# Side-chain substitutions in a minibinder against an anti-sigma factor antagonist

The starting design was an 86-residue minibinder modelled against an anti-sigma factor antagonist from the PVC group of bacteria.

Starting design: MKKTYDKIEILIRNKKTGKLINRVDHLEDKNGDAKVKGFKDGKKFREVDNFGKIDLKILIKIQKAILPDDEELTVEPKGEYEEEEN

Target: MEVDVADRRNDNSLTVTSRPQGQAMVVTPVGDVDLTASPLLRQELKKVQGARPGRIIVDLGQVGYMDSSGLATLVEAMQQARKTGARIVLCALTSRVRSIIEIARLDSVFVIAGTVDESLTA

Computed backbone of the complex, before any changes:
Amino acid sequence: MEVDVADRRNDNSLTVTSRPQGQAMVVTPVGDVDLTASPLLRQELKKVQGARPGRIIVDLGQVGYMDSSGLATLVEAMQQARKTGARIVLCALTSRVRSIIEIARLDSVFVIAGTVDESLTA
Amino acid sequence: MKKTYDKIEILIRNKKTGKLINRVDHLEDKNGDAKVKGFKDGKKFREVDNFGKIDLKILIKIQKAILPDDEELTVEPKGEYEEEEN
């Protein structure tokens, strides 16, 4: 049996990156934020918040799915932002993620914008 | 064709008036998979099914954590609930 070791990549994995933009840090998860993957988002948010930015933007435009662990991770980040005086903005919500956020009433406590550019001043 | 769920309602009311502001129906099937429906002013505004497993305790905790001082949250188990599936 031959196995192509070089091609055992898992394309379904969540990736999370961050970058500065203006005076903000933009955190960009790509993929699903579920129980297995949410630690990756938590870790990147903790790293970004440790740098004490004045504004954190979470670009959810490439997130098609989020469960309760993903929601809890976002709430955790919001609570930390309130502690440090940082602003946190969610943007570019996909239809399914928006529905989940609205069902949980998180739209009442998060600032939500359409795009990263709009989030810079939201 | 009917599918059976265990239904729990999460209700949010104004403390002063008792008016129902928000309801979430958490519907869990035998496999532990959840469907959730959100209602405002008695009308469904969102529904998510095949979402995977939404932990009810976490959802309740989140909603309690953001609950305004003039609102109250109650959890009402409704037991077996049947729904037509197409």

The binder met the target with its strands, a loop and a helix. Strand 4 lay across target S99, I100, E102 and I103, with binder R46 forming a salt bridge to E102, and the following loop reached target Y65 and R96. Helix 1 ran from target S68, past L71 and A72, to A104, L106 and V109. Binder I12, N22 and E71 gathered around target R105.

All structures and binding effects described here are computational estimates that only experiments could confirm. Each mutant was built on and compared with the template, meaning the best design at that point.

## 1. V24F

V24F was predicted to diminish binding. On strand 2, valine had rested against target I103, whereas phenylalanine met R105 instead. That target arginine gained hydrogen bonds from binder N22 and Q63 but lost contact with binder I12, and strand 4 gave up contacts with target E102 and R96. The larger ring may have unsettled the surrounding fit.

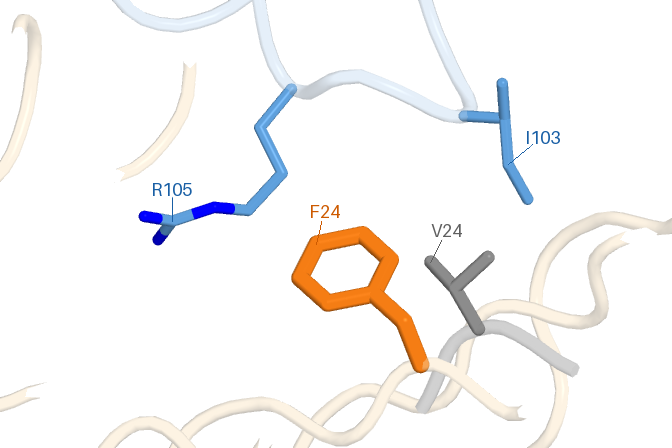
V24F beside target I103 and R105, with the old side chain in gray, the new one in orange and target residues in blue. Here and below, any dashes link polar atoms that lie close in one sampled model; the discussion ignores those that don't recur across predictions.

## 2. F45L

Predicted binding was essentially unchanged by F45L. The phenylalanine on strand 4 had leaned on target E102, while leucine made no lasting contact. That interaction apparently contributed little, and the template kept F45.

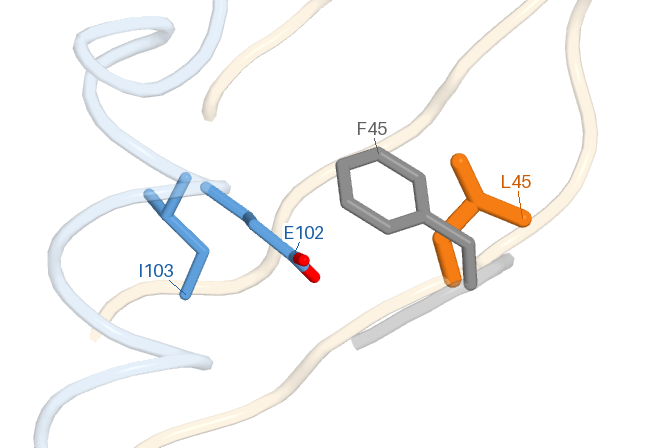
F45L with target E102 and I103.

## 3. I8T

I8T was predicted to boost binding, and this mutant became the template. Neither isoleucine nor the smaller, polar threonine made a stable target contact from this position on strand 1. Elsewhere, binder Q63 lost its hydrogen bond to the backbone of target I103. The contacts did not explain the gain.

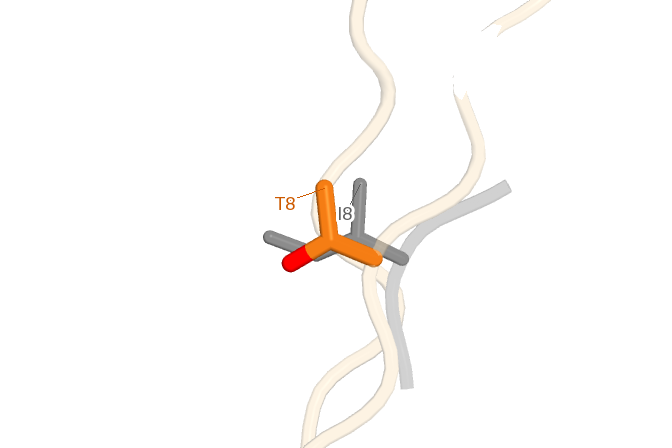
I8T, with no target residue near enough to be drawn.

## 4. D55Q+I62V

Together, D55Q+I62V were predicted to boost binding, and both helix 1 substitutions were carried forward. Aspartate had offered only a backbone hydrogen bond to target S68. Glutamine kept it, lay against target D67, and added hydrogen bonds to D67 and to the side chain and backbone of S68. Valine retained the contacts of isoleucine with target L71 and A72 but no longer reached L106, while binder Q63 regained its bond to target I103.

Replacing a negative charge near target D67 with a neutral amide plausibly helped, although neither substitution was tested alone.

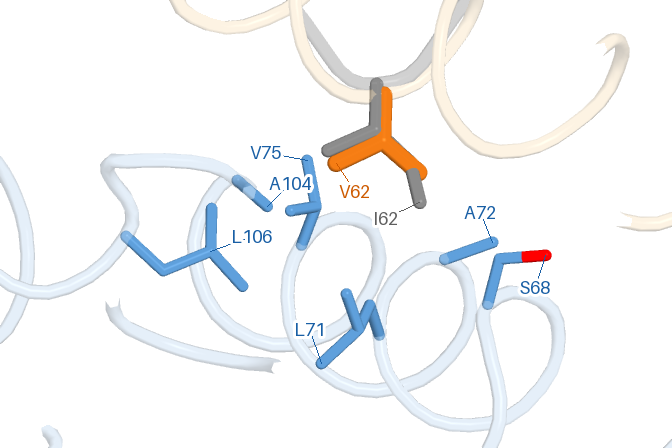
I62V among target S68, L71, A72, V75, A104 and L106.

## 5. I58E

The I58E substitution was predicted to diminish binding. Isoleucine on helix 1 had covered target S68 and S69, but glutamate touched only S68. Binder Q55 lost its hydrogen bond to target D67, and a template salt bridge between binder K40 and target D107 disappeared. A carboxylate may have been costly to bury here, especially near the acidic D67.

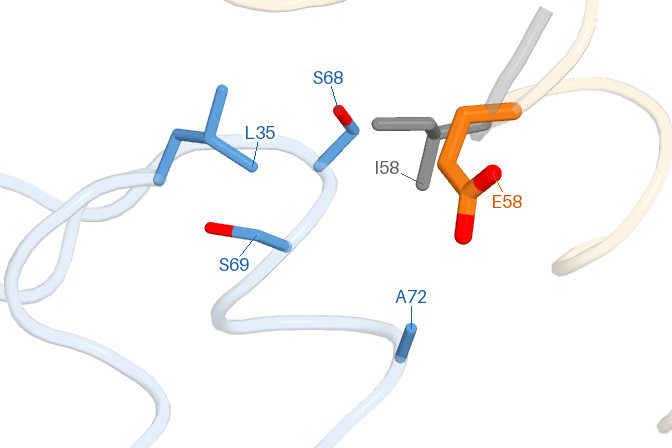
I58E with target L35, S68, S69 and A72.

## 6. V62W

V62W was predicted to diminish binding sharply. Valine had sat against target L71 and A72, whereas tryptophan contacted A72 and V75. One helical turn away, binder I66 lost target V75 and V109. The indole was probably too large for the space by L71 and disturbed the neighboring hydrophobic packing.

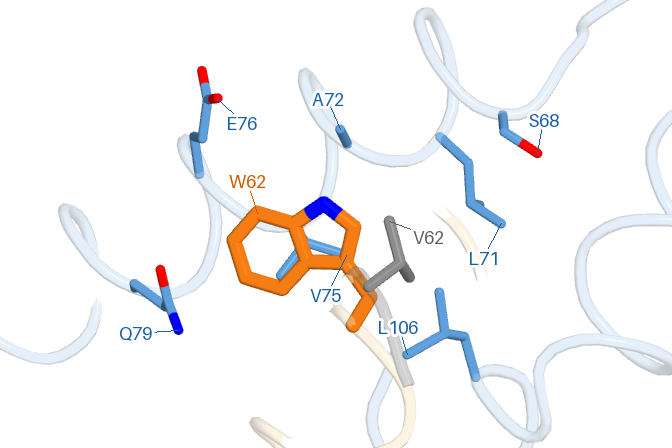
V62W among target S68, L71, A72, V75, E76, Q79 and L106.

## 7. V48L

V48L left predicted binding about the same and was not retained. Leucine preserved the strand 4 contacts with target S99, I100 and I103 and added R96. Losses elsewhere, including binder V36 against target I103 and binder R46 against target E102, may have offset the extra reach.

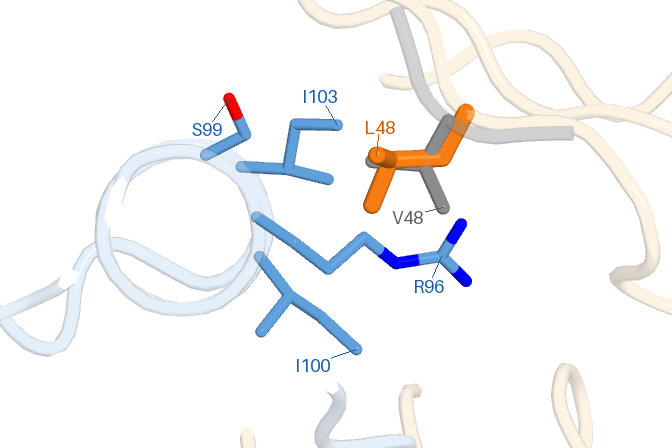
V48L with target R96, S99, I100 and I103.

## 8. R46K+L59H

The R46K+L59H pair was predicted to diminish binding greatly. In the template, binder R46 had lain along target S99, E102 and I103 and paired with the charge of E102, while binder L59 met target A104. The mutant could not be placed reliably on the target, so its contacts were unknown. Either losing the broad guanidinium group or putting polar histidine in a hydrophobic site could have been responsible.

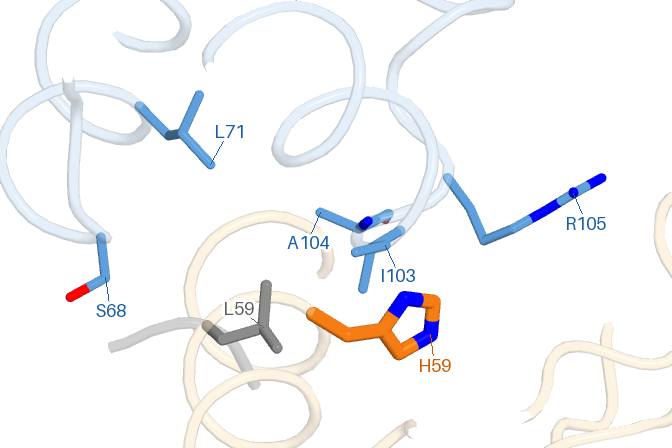
L59H with target S68, L71, I103, A104 and R105.

## 9. E47I

Binding was predicted to diminish with E47I. The glutamate on strand 4 had only grazed target I103, and isoleucine found no consistent partner. Binder R46 lost its packing against target E102, and the binder Q55 side chain lost its hydrogen bonds to target S68. The effect appeared indirect, with no clear cause at the substituted position.

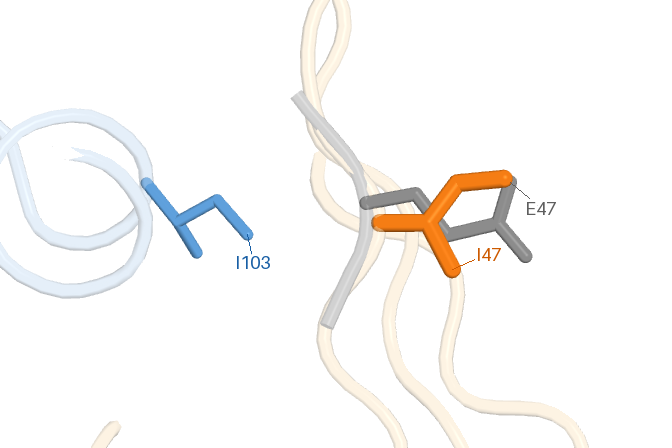
E47I near target I103.

## 10. Q55T

Q55T was predicted to diminish binding. Of the interactions glutamine had made with target D67 and S68, threonine kept only the bond from its own backbone to S68. Binder L59 also lost contact with target A104. Although polar, threonine was probably too short to stand in for the glutamine amide, and its branched side chain is generally less suited to a helix.

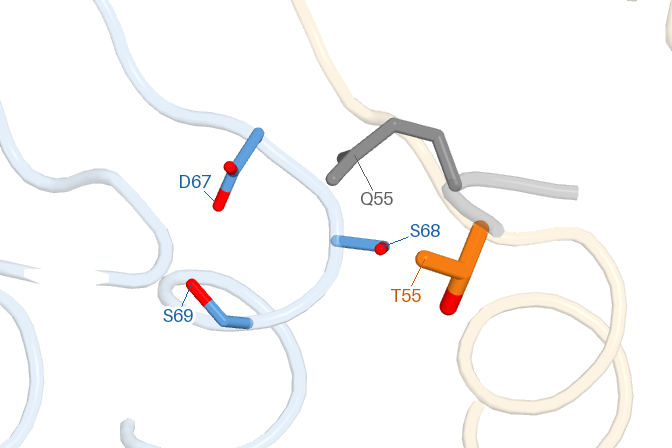
Q55T with target D67, S68 and S69.

## 11. A65T

A65T made no appreciable difference to predicted binding, so alanine stayed. It had been at the margin of target V75 and Q79, and threonine made fuller contact with V75. Added packing at this edge of helix 1 seemed to offer little.

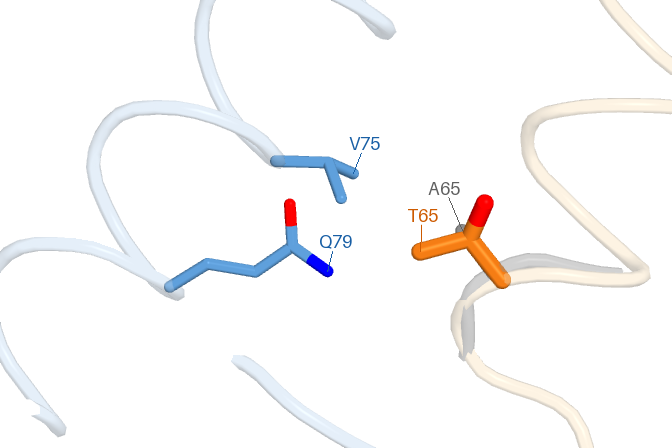
A65T beside target V75 and Q79.

## 12. Q63M

Q63M was predicted to boost binding and joined the template. Glutamine on helix 1 had touched target A104 and hydrogen-bonded to the backbone of I103. Methionine gave up that bond but lay against both A104 and R105. Binder F51 also gained target S68, while some contacts elsewhere lapsed, including the salt bridge from binder K40 to target D107.

A flexible, nonpolar side chain may have suited the alanine methyl and the aliphatic stem of the arginine better than an amide did.

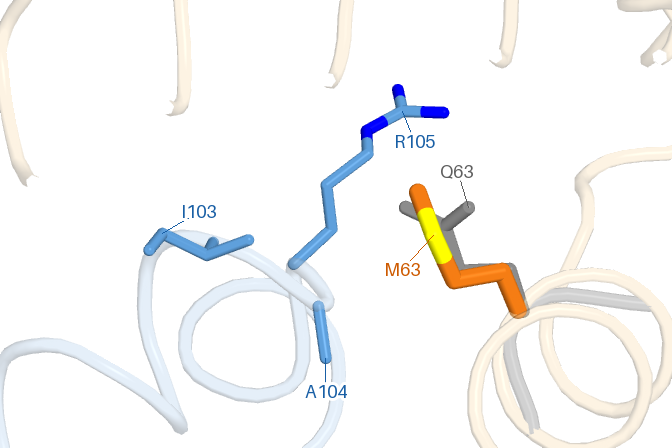
Q63M with target I103, A104 and R105.

## 13. L59Y

L59Y was predicted to diminish binding severely. Tyrosine kept the contact of leucine with target A104 and added both packing against I103 and a hydrogen bond to its backbone. However, target S68 lost its contact with binder F51 and its bonds to the binder Q55 side chain. The bulky ring may have prevented helix 1 from seating properly, outweighing the local gains.

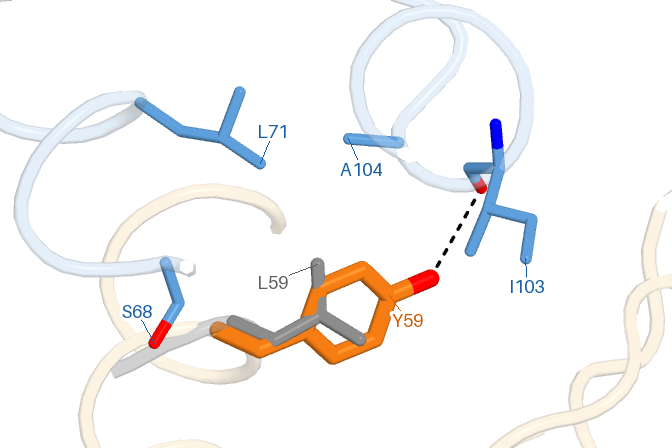
L59Y among target S68, L71, I103 and A104.

## 14. V62K

With V62K, binding was predicted to diminish steeply. Lysine formed a salt bridge with target E76 and touched A72 and V75, but abandoned the contact valine had made with L71. Binder I66 also lost target V75. As with tryptophan, the pattern suggested that a compact hydrophobic residue against L71 mattered more than new contacts farther out.

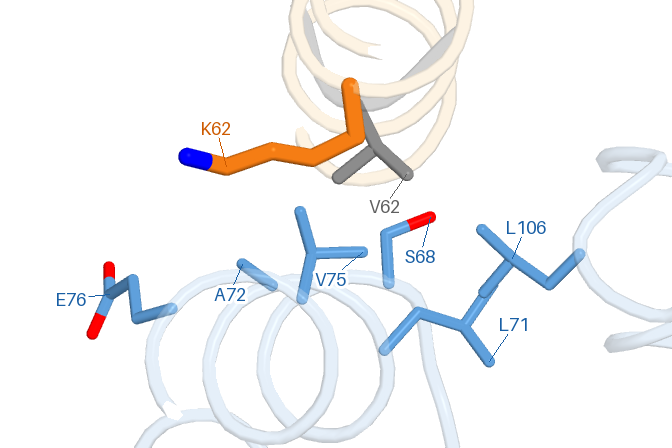
V62K among target S68, L71, A72, V75, E76 and L106.

## 15. I21Q

Predicted binding held steady with I21Q, which was not adopted. Isoleucine on strand 2 had just brushed target R105, and glutamine made no persistent contact. Neighboring binder N22 gained a hydrogen bond to R105 without evident benefit.

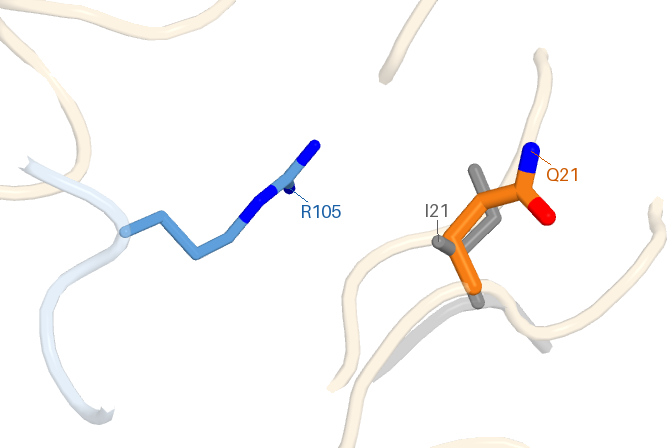
I21Q near target R105.

## 16. V48Y

V48Y was predicted to leave binding largely unaltered, and the template kept valine. In this template valine contacted target R96 and I103. Tyrosine instead spanned target Y65, M66, R96 and I100 and hydrogen-bonded to the M66 backbone. Meanwhile, the binder Q55 side chain lost its bonds to target S68, so gains and losses may have cancelled.

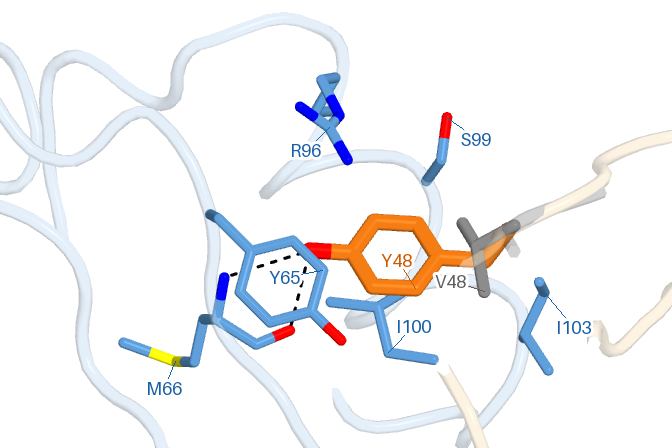
V48Y with target Y65, M66, R96, S99, I100 and I103.

## Final design and target preferences

The best design carried I8T+D55Q+I62V+Q63M and was predicted to bind far better than the starting design, with a confidently modelled interface.

Final design: MKKTYDKTEILIRNKKTGKLINRVDHLEDKNGDAKVKGFKDGKKFREVDNFGKIQLKILIKVMKAILPDDEELTVEPKGEYEEEEN

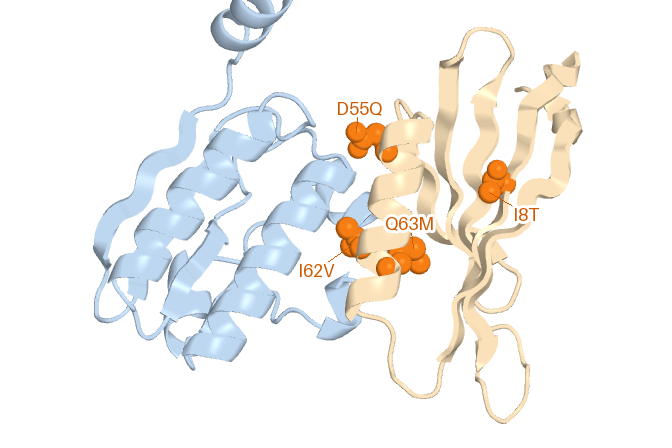
The final complex, with the target in pale blue, the binder in pale orange and side chains that differ from the start as orange spheres.

The predictions favored a binder helix with a polar end and a closely fitted hydrophobic face. At binder position 55, a long, neutral side chain suited target D67 and S68. Aliphatic residues suited position 58 against target S68 and S69, position 59 against A104, and position 62 against L71 and A72. Methionine was preferred to glutamine at 63, beside target A104 and R105, while binder I66 extended the face to target V75, L106 and V109.

On the strands, the final model paired binder R46, D49 and E71 with the opposite charges of target E102, R96 and R105, though none was varied alone. Binder V24 was preferred to phenylalanine beside target I103, whereas positions 21, 45, 48 and, on the helix, 65 tolerated the alternatives tried. Binder T8 and E47 were favored despite little or no direct contact.

The predictions argued most strongly against large aromatic residues at binder positions 59 and 62 and lysine at 62, and also against an acid at 58 or threonine at 55. They favored preserving the fit of the whole helix face over adding a hydrogen bond or salt bridge at its expense.